Tuning a nanobody against a phosphoribosyltransferase domain-containing protein

The target is a bacterial phosphoribosyltransferase domain-containing protein: MGREPELPARFADRWEAGRLLAERVARLDLRAPVVLGLPRGGIPIARAIADRLAVPAEAFVARKIGVPGFPEFGIAAIAEGLDEVVLSPQAGALGFDAGQLAPLAVAERQELERRVAVYRGDRALPDMRGREVVIADDGLATGVTARAALRAVRRRAPSRLVFAAPACAPDSVADLIAGGVADDVVYLLAPDGFEAVGEWYDDFRQLSDADVVRLLSG

The starting binder is a nanobody, numbered sequentially along its chain: EVQVVESGGGLVQPGGSLRLSCAASGFTSEILALIFAWYRQAPGNQHERVAIIAPGGYTNYPDSVKGRFTISRDNAKNTGYLQMNSLKSEDTAVYYCARIELGLKKSRLEMYWGQGTQVTVSS

Structure prediction before any mutation:
Amino acid sequence: MGREPELPARFADRWEAGRLLAERVARLDLRAPVVLGLPRGGIPIARAIADRLAVPAEAFVARKIGVPGFPEFGIAAIAEGLDEVVLSPQAGALGFDAGQLAPLAVAERQELERRVAVYRGDRALPDMRGREVVIADDGLATGVTARAALRAVRRRAPSRLVFAAPACAPDSVADLIAGGVADDVVYLLAPDGFEAVGEWYDDFRQLSDADVVRLLSG
Amino acid sequence: EVQVVESGGGLVQPGGSLRLSCAASGFTSEILALIFAWYRQAPGNQHERVAIIAPGGYTNYPDSVKGRFTISRDNAKNTGYLQMNSLKSEDTAVYYCARIELGLKKSRLEMYWGQGTQVTVSS
Repeated sequence: MGREPELPARFADRWEAGRLLAERVARLDLRAPVVLGLPRGGIPIARAIADRLAVPAEAFVARKIGVPGFPEFGIAAIAEGLDEVVLSPQAGALGFDAGQLAPLAVAERQELERRVAVYRGDRALPDMRGREVVIADDGLATGVTARAALRAVRRRAPSRLVFAAPACAPDSVADLIAGGVADDVVYLLAPDGFEAVGEWYDDFRQLSDADVVRLLSG
Repeated sequence: EVQVVESGGGLVQPGGSLRLSCAASGFTSEILALIFAWYRQAPGNQHERVAIIAPGGYTNYPDSVKGRFTISRDNAKNTGYLQMNSLKSEDTAVYYCARIELGLKKSRLEMYWGQGTQVTVSS
């Protein structure tokens, strides 16, 4: 058994992080998996994993609903193929319920549908029934977007469902595992001092829709 | 230094009203994110949240107090309030205010508690 490669304290960019993460994903010995990236930041990660595994990468759109006035603090999310709004544990702690969150989700559903059309057009998602599936993102903060995507994909009956991200909040990793939302969680860094995904990258510039389309063509 | 201080408790007869106040000081976060919650604990019981007011003015109450309790806040004073009407003997408890802070870069809530104020509903 070989040693893990030495990890940097911060990643230069999403490509470096994705290439390192792809080696850990490869150790799961998955059979021709479906690789999905959560746009936009997760697409380079998914591309790196898909290249390593010699499979295509696809976008799977999920959208975060943040606390009003504090959009980086996610309390809920939506995902393609899932009509319900997925709540984070923090939503309950702040007293939000599904009825209060449904109107907030309307604008996010419109943007979700726009992104699906731009990234995939009229094409269907790959058939996932009985397949092993990897969902990739550039990080895992509160985890509500990952949770929504994982629940949506679970309904497509994969045989194994893996979430992969280079930098994760430790409590959010534990939450995904404890709830059985994912079968495996693969990560590189889970630092106790985790505050935001972008703090673990030197280059964390926003991707455009064109960047996403290009990377998916790959 | 961060402080949260409750006041307004006391003895009241069934059907009466009380208004609790929660004065918070020492916070440096954005005023627009003023989040207050009220919890209560009767002897031998666990804490129960009875009201919360979140950003955007969203409120929530359990069925046991819905329609009788109203949470509000005064952003300029960094103060939360709990109006308690139609009080019942079951409402007898120590009431605790929590001031909740969202970390803009953190994935966790930070909760700051007062020491509690006694509410006794008795004839």

All structures and mutation effects described here are computed predictions, with no experiment behind them.

What happens when the binder takes Asn60Tyr, in CDR2?

Result: The variant ranks better than the start and becomes the incumbent, the design to beat. Asn60 rests against target Gly95 and hydrogen-bonds to its backbone, whereas the tyrosine lies against target Pro68 and Phe96. Binder Tyr58 loses its own contact with that phenylalanine. Covering nonpolar surface with a ring may outweigh the lost hydrogen bond.

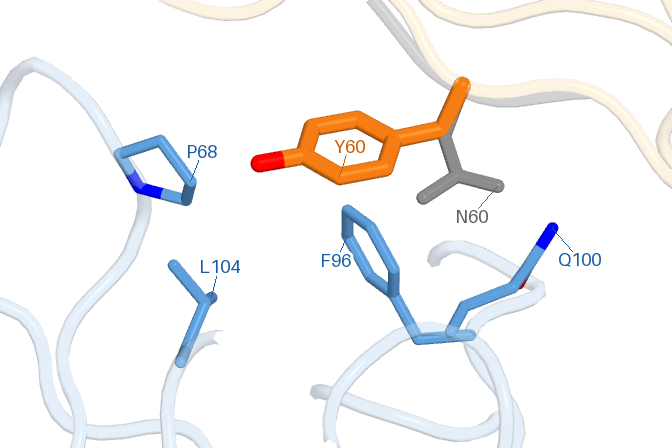
Asn60Tyr, with the old side chain in gray overlaid on the new pose, the new one in orange, and target Pro68, Phe96, Gln100 and Leu104 in blue. These views use one predicted model apiece and draw its polar contacts as dashes; only those that persist from model to model count as bonds in the text.

How does the binder respond to Ile52Val, also in CDR2?

Result: It ranks far worse. Ile52 sits against target Leu94 and Phe96, and with valine there the model finds no reliable binding arrangement. Valine is only one carbon smaller, which suggests that this hydrophobic contact depends on a close fit.

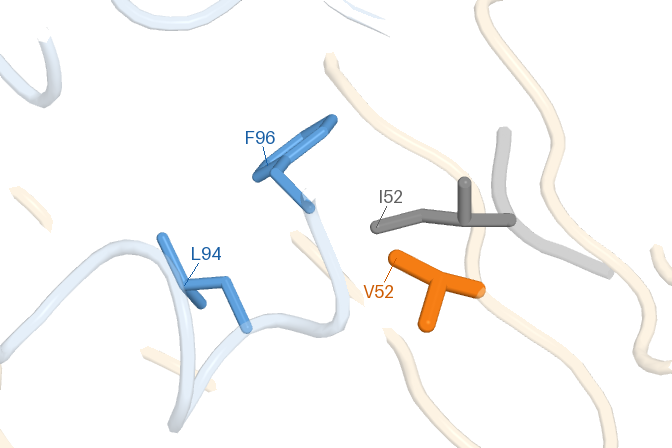
Ile52Val beside target Leu94 and Phe96.

What about one mutation in each CDR: Ala33Thr, Pro55Ser and Leu109Val?

Result: The set is expected to hurt greatly. In the incumbent, Ala33 touches target Phe70, Pro55 meets target Val67, Gly69 and Phe70, and Leu109 leans on target Gln90 and Leu94. The variant cannot be placed with confidence. Hydroxyl groups may suit the nonpolar surface around target Phe70 poorly, but no single mutation can be blamed.

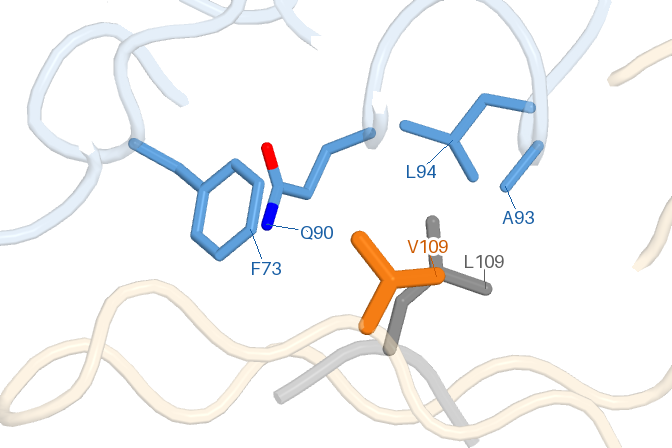
Leu109Val with target Phe73, Gln90, Ala93 and Leu94.

How does Ile52Arg fare alongside Lys105Phe and Arg108Leu in CDR3?

Result: This variant ranks far worse, and its position on the target is uncertain. Arginine brings a charge to the hydrophobic contact with target Leu94 and Phe96, while phenylalanine cannot keep the salt bridge from Lys105 to target Glu195. Either could be costly. Binder Arg108 only grazes target Phe73, so it has less to lose.

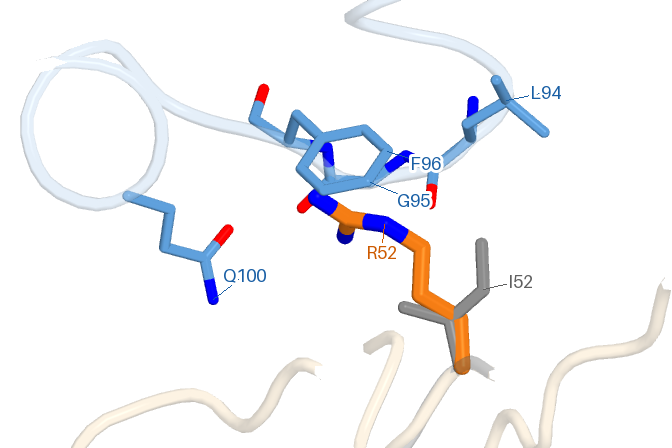
Ile52Arg, laid onto the incumbent's pose, near target Leu94, Gly95, Phe96 and Gln100.

What if Ile52Val is joined by the CDR3 mutations Leu102Lys and Leu104Ile?

Result: The combination ranks far worse, with no dependable model of the complex. Lysine puts a charge where Leu102 meets target Val67, Phe70 and Phe73, and isoleucine reshapes the side chain facing target Phe70 and Glu72. Since Ile52Val alone does similar damage, little can be concluded about its companions.

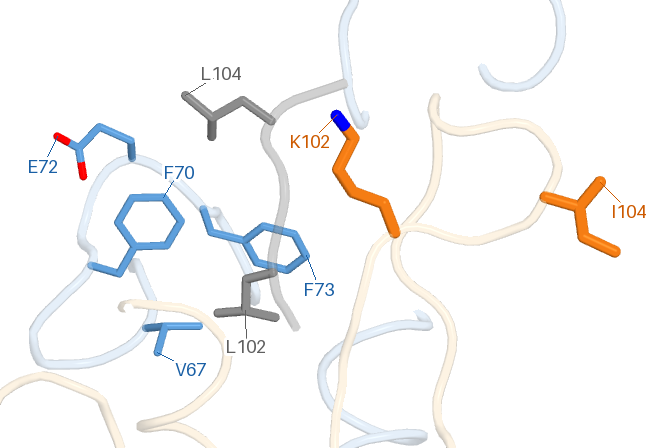
Leu102Lys and Leu104Ile, laid onto the incumbent's pose, with target Val67, Phe70, Glu72 and Phe73.

Where does Tyr60Ser, paired with Ser107Asn in CDR3, leave the design?

Result: It ranks about the same, so the incumbent stays. Ser60 touches target Gly95 in place of Pro68 and Phe96, while Asn107 keeps the contact with target Phe73 and adds Thr142. The binder shifts, and its framework Arg49 moves its hydrogen bonds from the backbone of target Leu94 and Gly95 to that of Gly92 and Ala93. Tyrosine is thus dispensable in this setting, perhaps because the new contacts compensate.

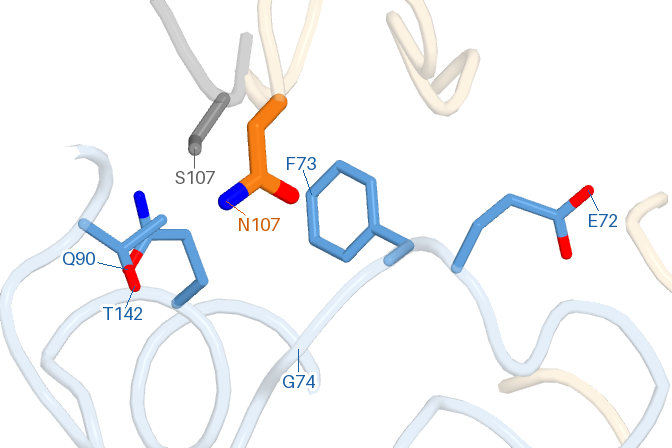
Ser107Asn among target Glu72, Phe73, Gln90 and Thr142.

What comes of enlarging two alanines, with Ala33His in CDR1 and Ala54Phe in CDR2?

Result: The pair ranks far better and is carried forward. Ala54 merely brushes target Pro68, but phenylalanine reaches target Val67, Phe73, Ile75, Leu94 and Phe96. His33 keeps the alanine's contact with target Phe70, and binder framework Tyr39 gains a hydrogen bond to the backbone of target Leu94. Filling a hydrophobic hollow with the phenyl ring is the likeliest explanation, although neither mutation is tested alone.

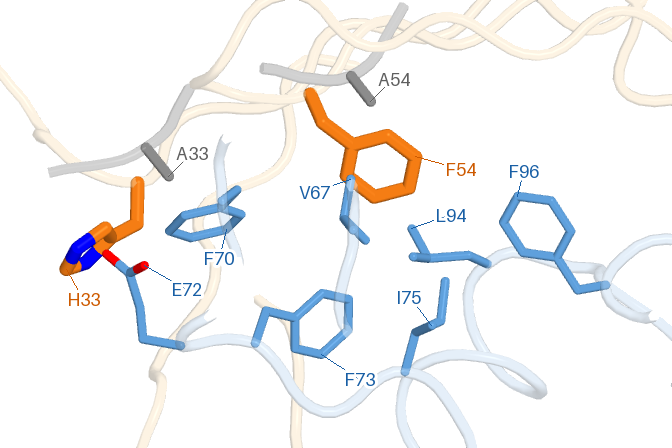
Ala54Phe and Ala33His with target Val67, Phe70, Phe73, Ile75, Leu94 and Phe96.

How does this new incumbent take Phe54Arg, with Ile100Leu and Ser107Thr in CDR3?

Result: The variant ranks far worse, and no convincing complex emerges. Binder Ile100 rests on target Leu94, and Ser107 only skims target Gln90 and Asp175. Their replacements are chemically mild, so suspicion falls mainly on arginine, whose charge would be costly to bury in the hollow that Phe54 fills.

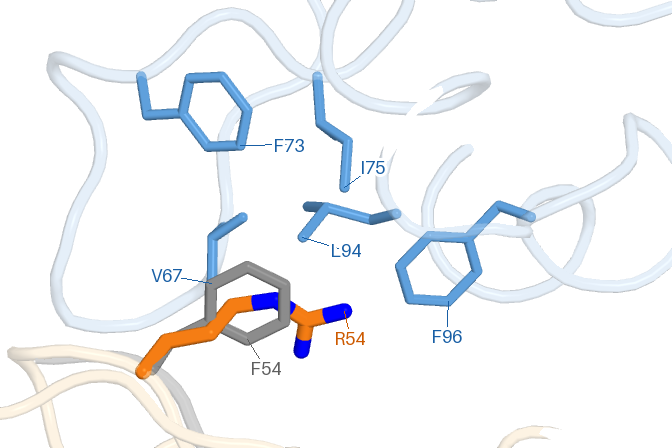
Phe54Arg, laid onto the incumbent's pose, amid target Val67, Phe73, Ile75, Leu94 and Phe96.

What is the effect of Pro55Ser, Lys105Arg and Ser107Asn together?

Result: They are expected to hurt. Pro55 lies against target Phe70, whereas serine makes only glancing contact with target Pro68 and Gly69. Arg105 preserves the salt bridge to target Glu195, and Asn107 gains target Phe73 and Thr142. The lost proline contact is a plausible cause, though binder Arg49 and Ile52 also let go of target Phe96.

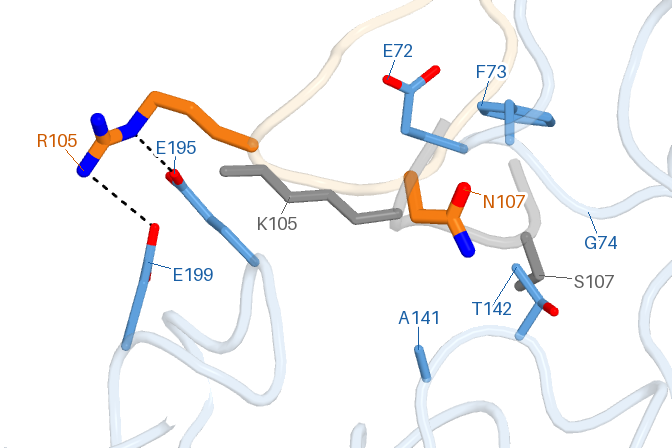
Ser107Asn and Lys105Arg, with the old binder overlaid, near target Phe73, Thr142 and Glu195.

What does Leu109Val do by itself?

Result: The ranking is essentially unchanged, and leucine stays. Valine keeps target Gln90 and Ala93 but no longer reaches Leu94, which binder Met111 now touches, possibly making up the difference. This hints that Ala33Thr or Pro55Ser drove the earlier three-mutation loss, although the incumbent has changed since then.

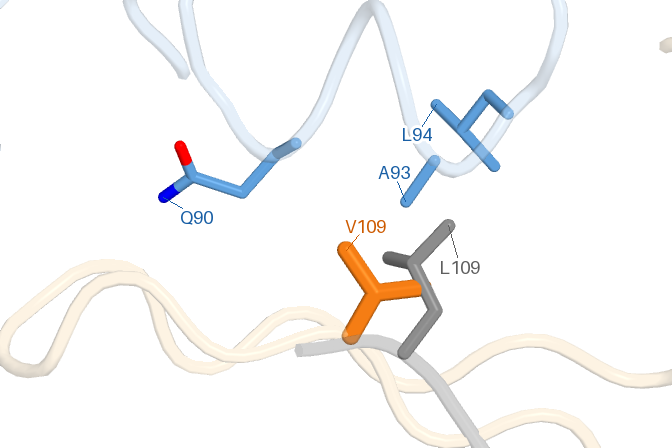
Leu109Val against target Gln90, Ala93 and Leu94.

And what of Met111Asp, further along CDR3?

Result: It ranks worse. Methionine scarcely reaches target Ala93 and aspartate makes no lasting contact, so direct contacts explain little. Elsewhere, binder Tyr39 and Arg49 lose hydrogen bonds to the backbone of target Leu94 and Gly95, respectively, and binder Ile52 parts from that leucine. The new charge may be disturbing this region indirectly.

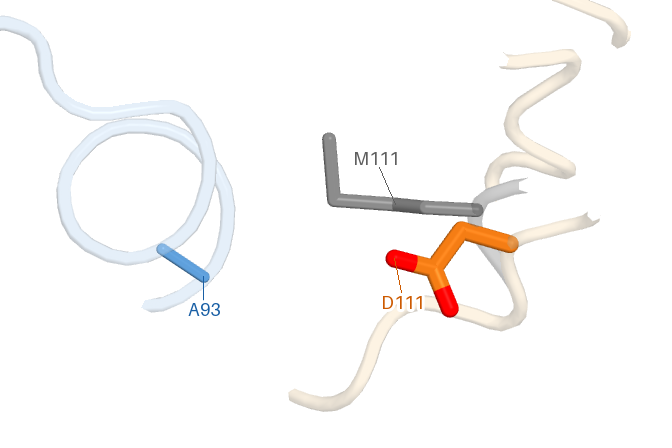
Met111Asp near target Ala93.

How do Gly56Ser in CDR2 and Leu104Pro in CDR3 affect the binder?

Result: Together they rank far worse. Where glycine hardly meets the target, Ser56 hydrogen-bonds to the backbone of target Pro68 and touches Gly69. Proline, however, gives up the leucine's contacts with target Phe70, Glu72 and Phe73. The binder shifts, and its Phe54 also loses target Phe73. Lost packing or an altered loop shape could be responsible, since both mutations restrict the backbone.

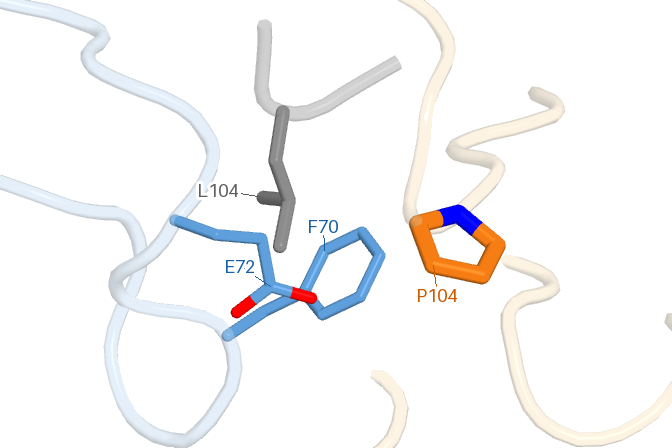
Leu104Pro, with the old binder overlaid, beside target Phe70 and Glu72.

What follows from Gly103Tyr and Ser107Thr, both in CDR3?

Result: The variant ranks worse. Gly103 has no stable target contact, and tyrosine only grazes target Phe73. Thr107 gains target Phe73 and Thr142, and its backbone hydrogen-bonds to target Gln90. Meanwhile binder Ile52 loses target Leu94 and Phe96, so the gains along CDR3 may come at the expense of more valuable packing.

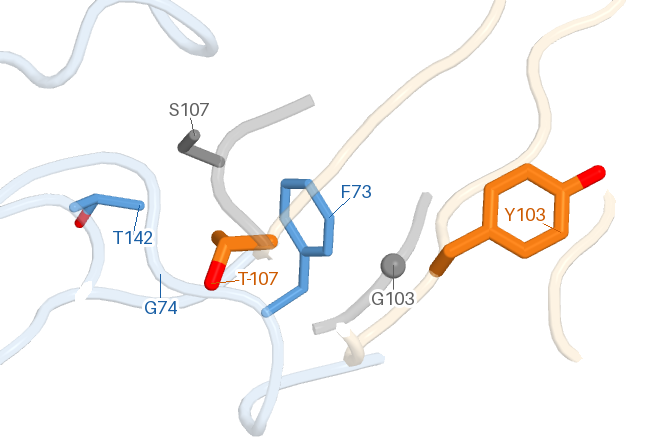
Ser107Thr and Gly103Tyr, with the old binder overlaid, near target Phe73, Gly74 and Thr142.

What happens with two more aromatic side chains, Ile52Trp and Leu102Phe?

Result: They are expected to hurt badly. Trp52 keeps target Phe96 but trades Leu94 for Gln100, while Phe102 adds target Val67 to Phe70 and Phe73. The binder moves, pulling its Phe54 off target Phe73 and Leu94 and its Pro55 off target Phe70. Extra bulk at sites that are already filled seems to displace good contacts.

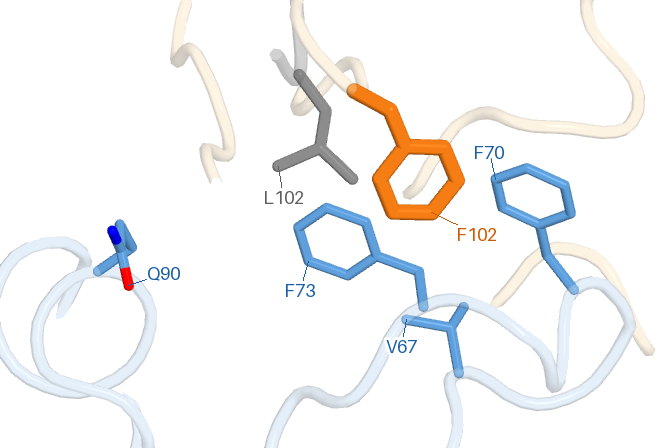
Leu102Phe with target Val67, Phe70, Phe73 and Gln90.

How does Ile35Met in CDR1 combine with Ser107Gly and Leu109Phe?

Result: This trio ranks far worse. Binder positions 35 and 107 make only faint contact before and after. Phe109 keeps target Gln90 and Leu94, leaves Ala93, and extends to Val67, Phe73 and Ile75, while binder Phe54 loses target Phe73 and Leu94. The two rings may be competing for one hollow, though glycine could also loosen CDR3.

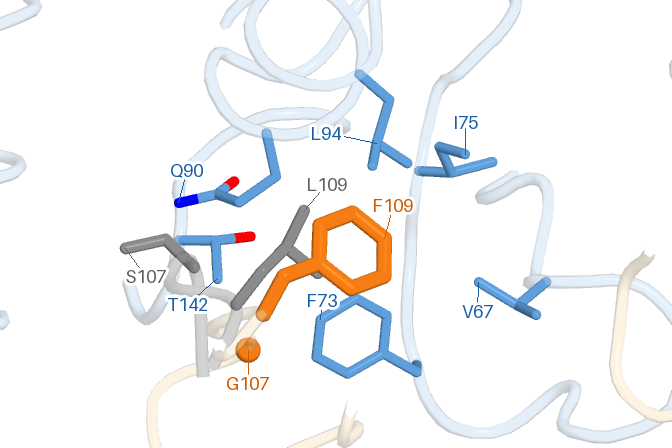
Leu109Phe and Ser107Gly, with the old binder overlaid, among target Val67, Phe73, Ile75, Gln90 and Leu94.

What do Tyr58Trp in CDR2 and Leu102Val and Ser107Asn in CDR3 do together?

Result: The variant ranks better and becomes the incumbent. Trp58 retains the tyrosine's contacts with target Val67, Pro68 and Leu104 and adds Phe96. Val102 keeps target Phe73 but loses Phe70. Unlike the loosely engaged serine, Asn107 rests on target Thr142 and hydrogen-bonds through its backbone to target Gln90. The broader ring may help by covering more nonpolar surface, but the credit cannot be divided, and earlier variants carrying Ser107Asn bring no gain.

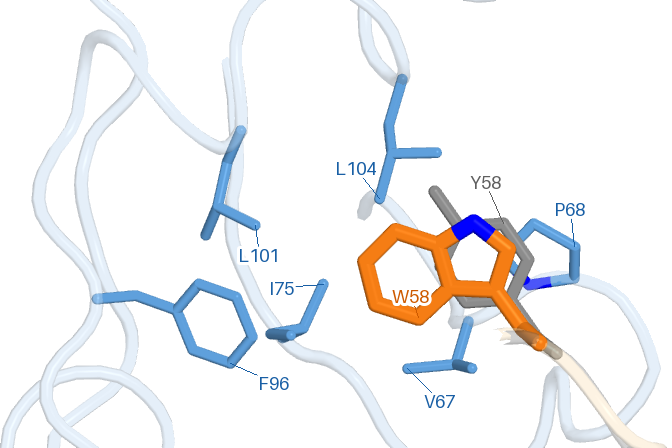
Tyr58Trp with target Val67, Pro68, Phe96 and Leu104.

This last variant is the best overall, ranking far better than the start with a confidently predicted interface. It carries Ala33His, Ala54Phe, Tyr58Trp, Asn60Tyr, Leu102Val and Ser107Asn: EVQVVESGGGLVQPGGSLRLSCAASGFTSEILHLIFAWYRQAPGNQHERVAIIFPGGWTYYPDSVKGRFTISRDNAKNTGYLQMNSLKSEDTAVYYCARIEVGLKKNRLEMYWGQGTQVTVSS

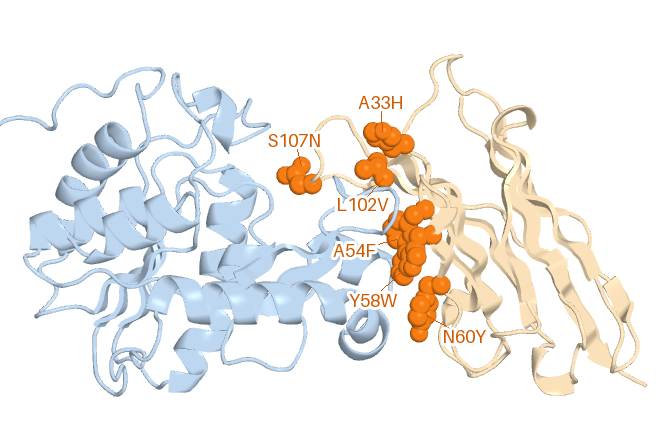
The final complex, with the target in pale blue, the binder in pale orange and the side chains that differ from the start as orange spheres.

What, then, does this target want from a binder? The predictions favor closely fitted hydrophobic cover for target Val67, Pro68, Phe70, Phe73, Leu94 and Phe96. The binder's CDR2 supplies most of it, with isoleucine at 52, phenylalanine at 54, proline at 55 and tryptophan at 58. Tyrosine at 60 is expected to help relative to asparagine, though serine holds level when paired with Asn107.

Around that core, the favored binder sets His33 against target Phe70 and keeps aliphatic side chains at 102, 104 and 109. Its polar contacts come from Tyr39 and Arg49 at the backbone around target Leu94, Lys105 beside target Glu195, and Asn107 at target Gln90 and Thr142.

The predictions most clearly disfavor valine at binder position 52 and aspartate at 111, each tested alone. Combined mutations also argue, less directly, against charge at 52 or 54, serine at 55, proline at 104, and large rings at 52, 102 or 109. Added bulk is expected to help where it fills open hydrophobic space while leaving Ile52 and Phe54 seated on the target.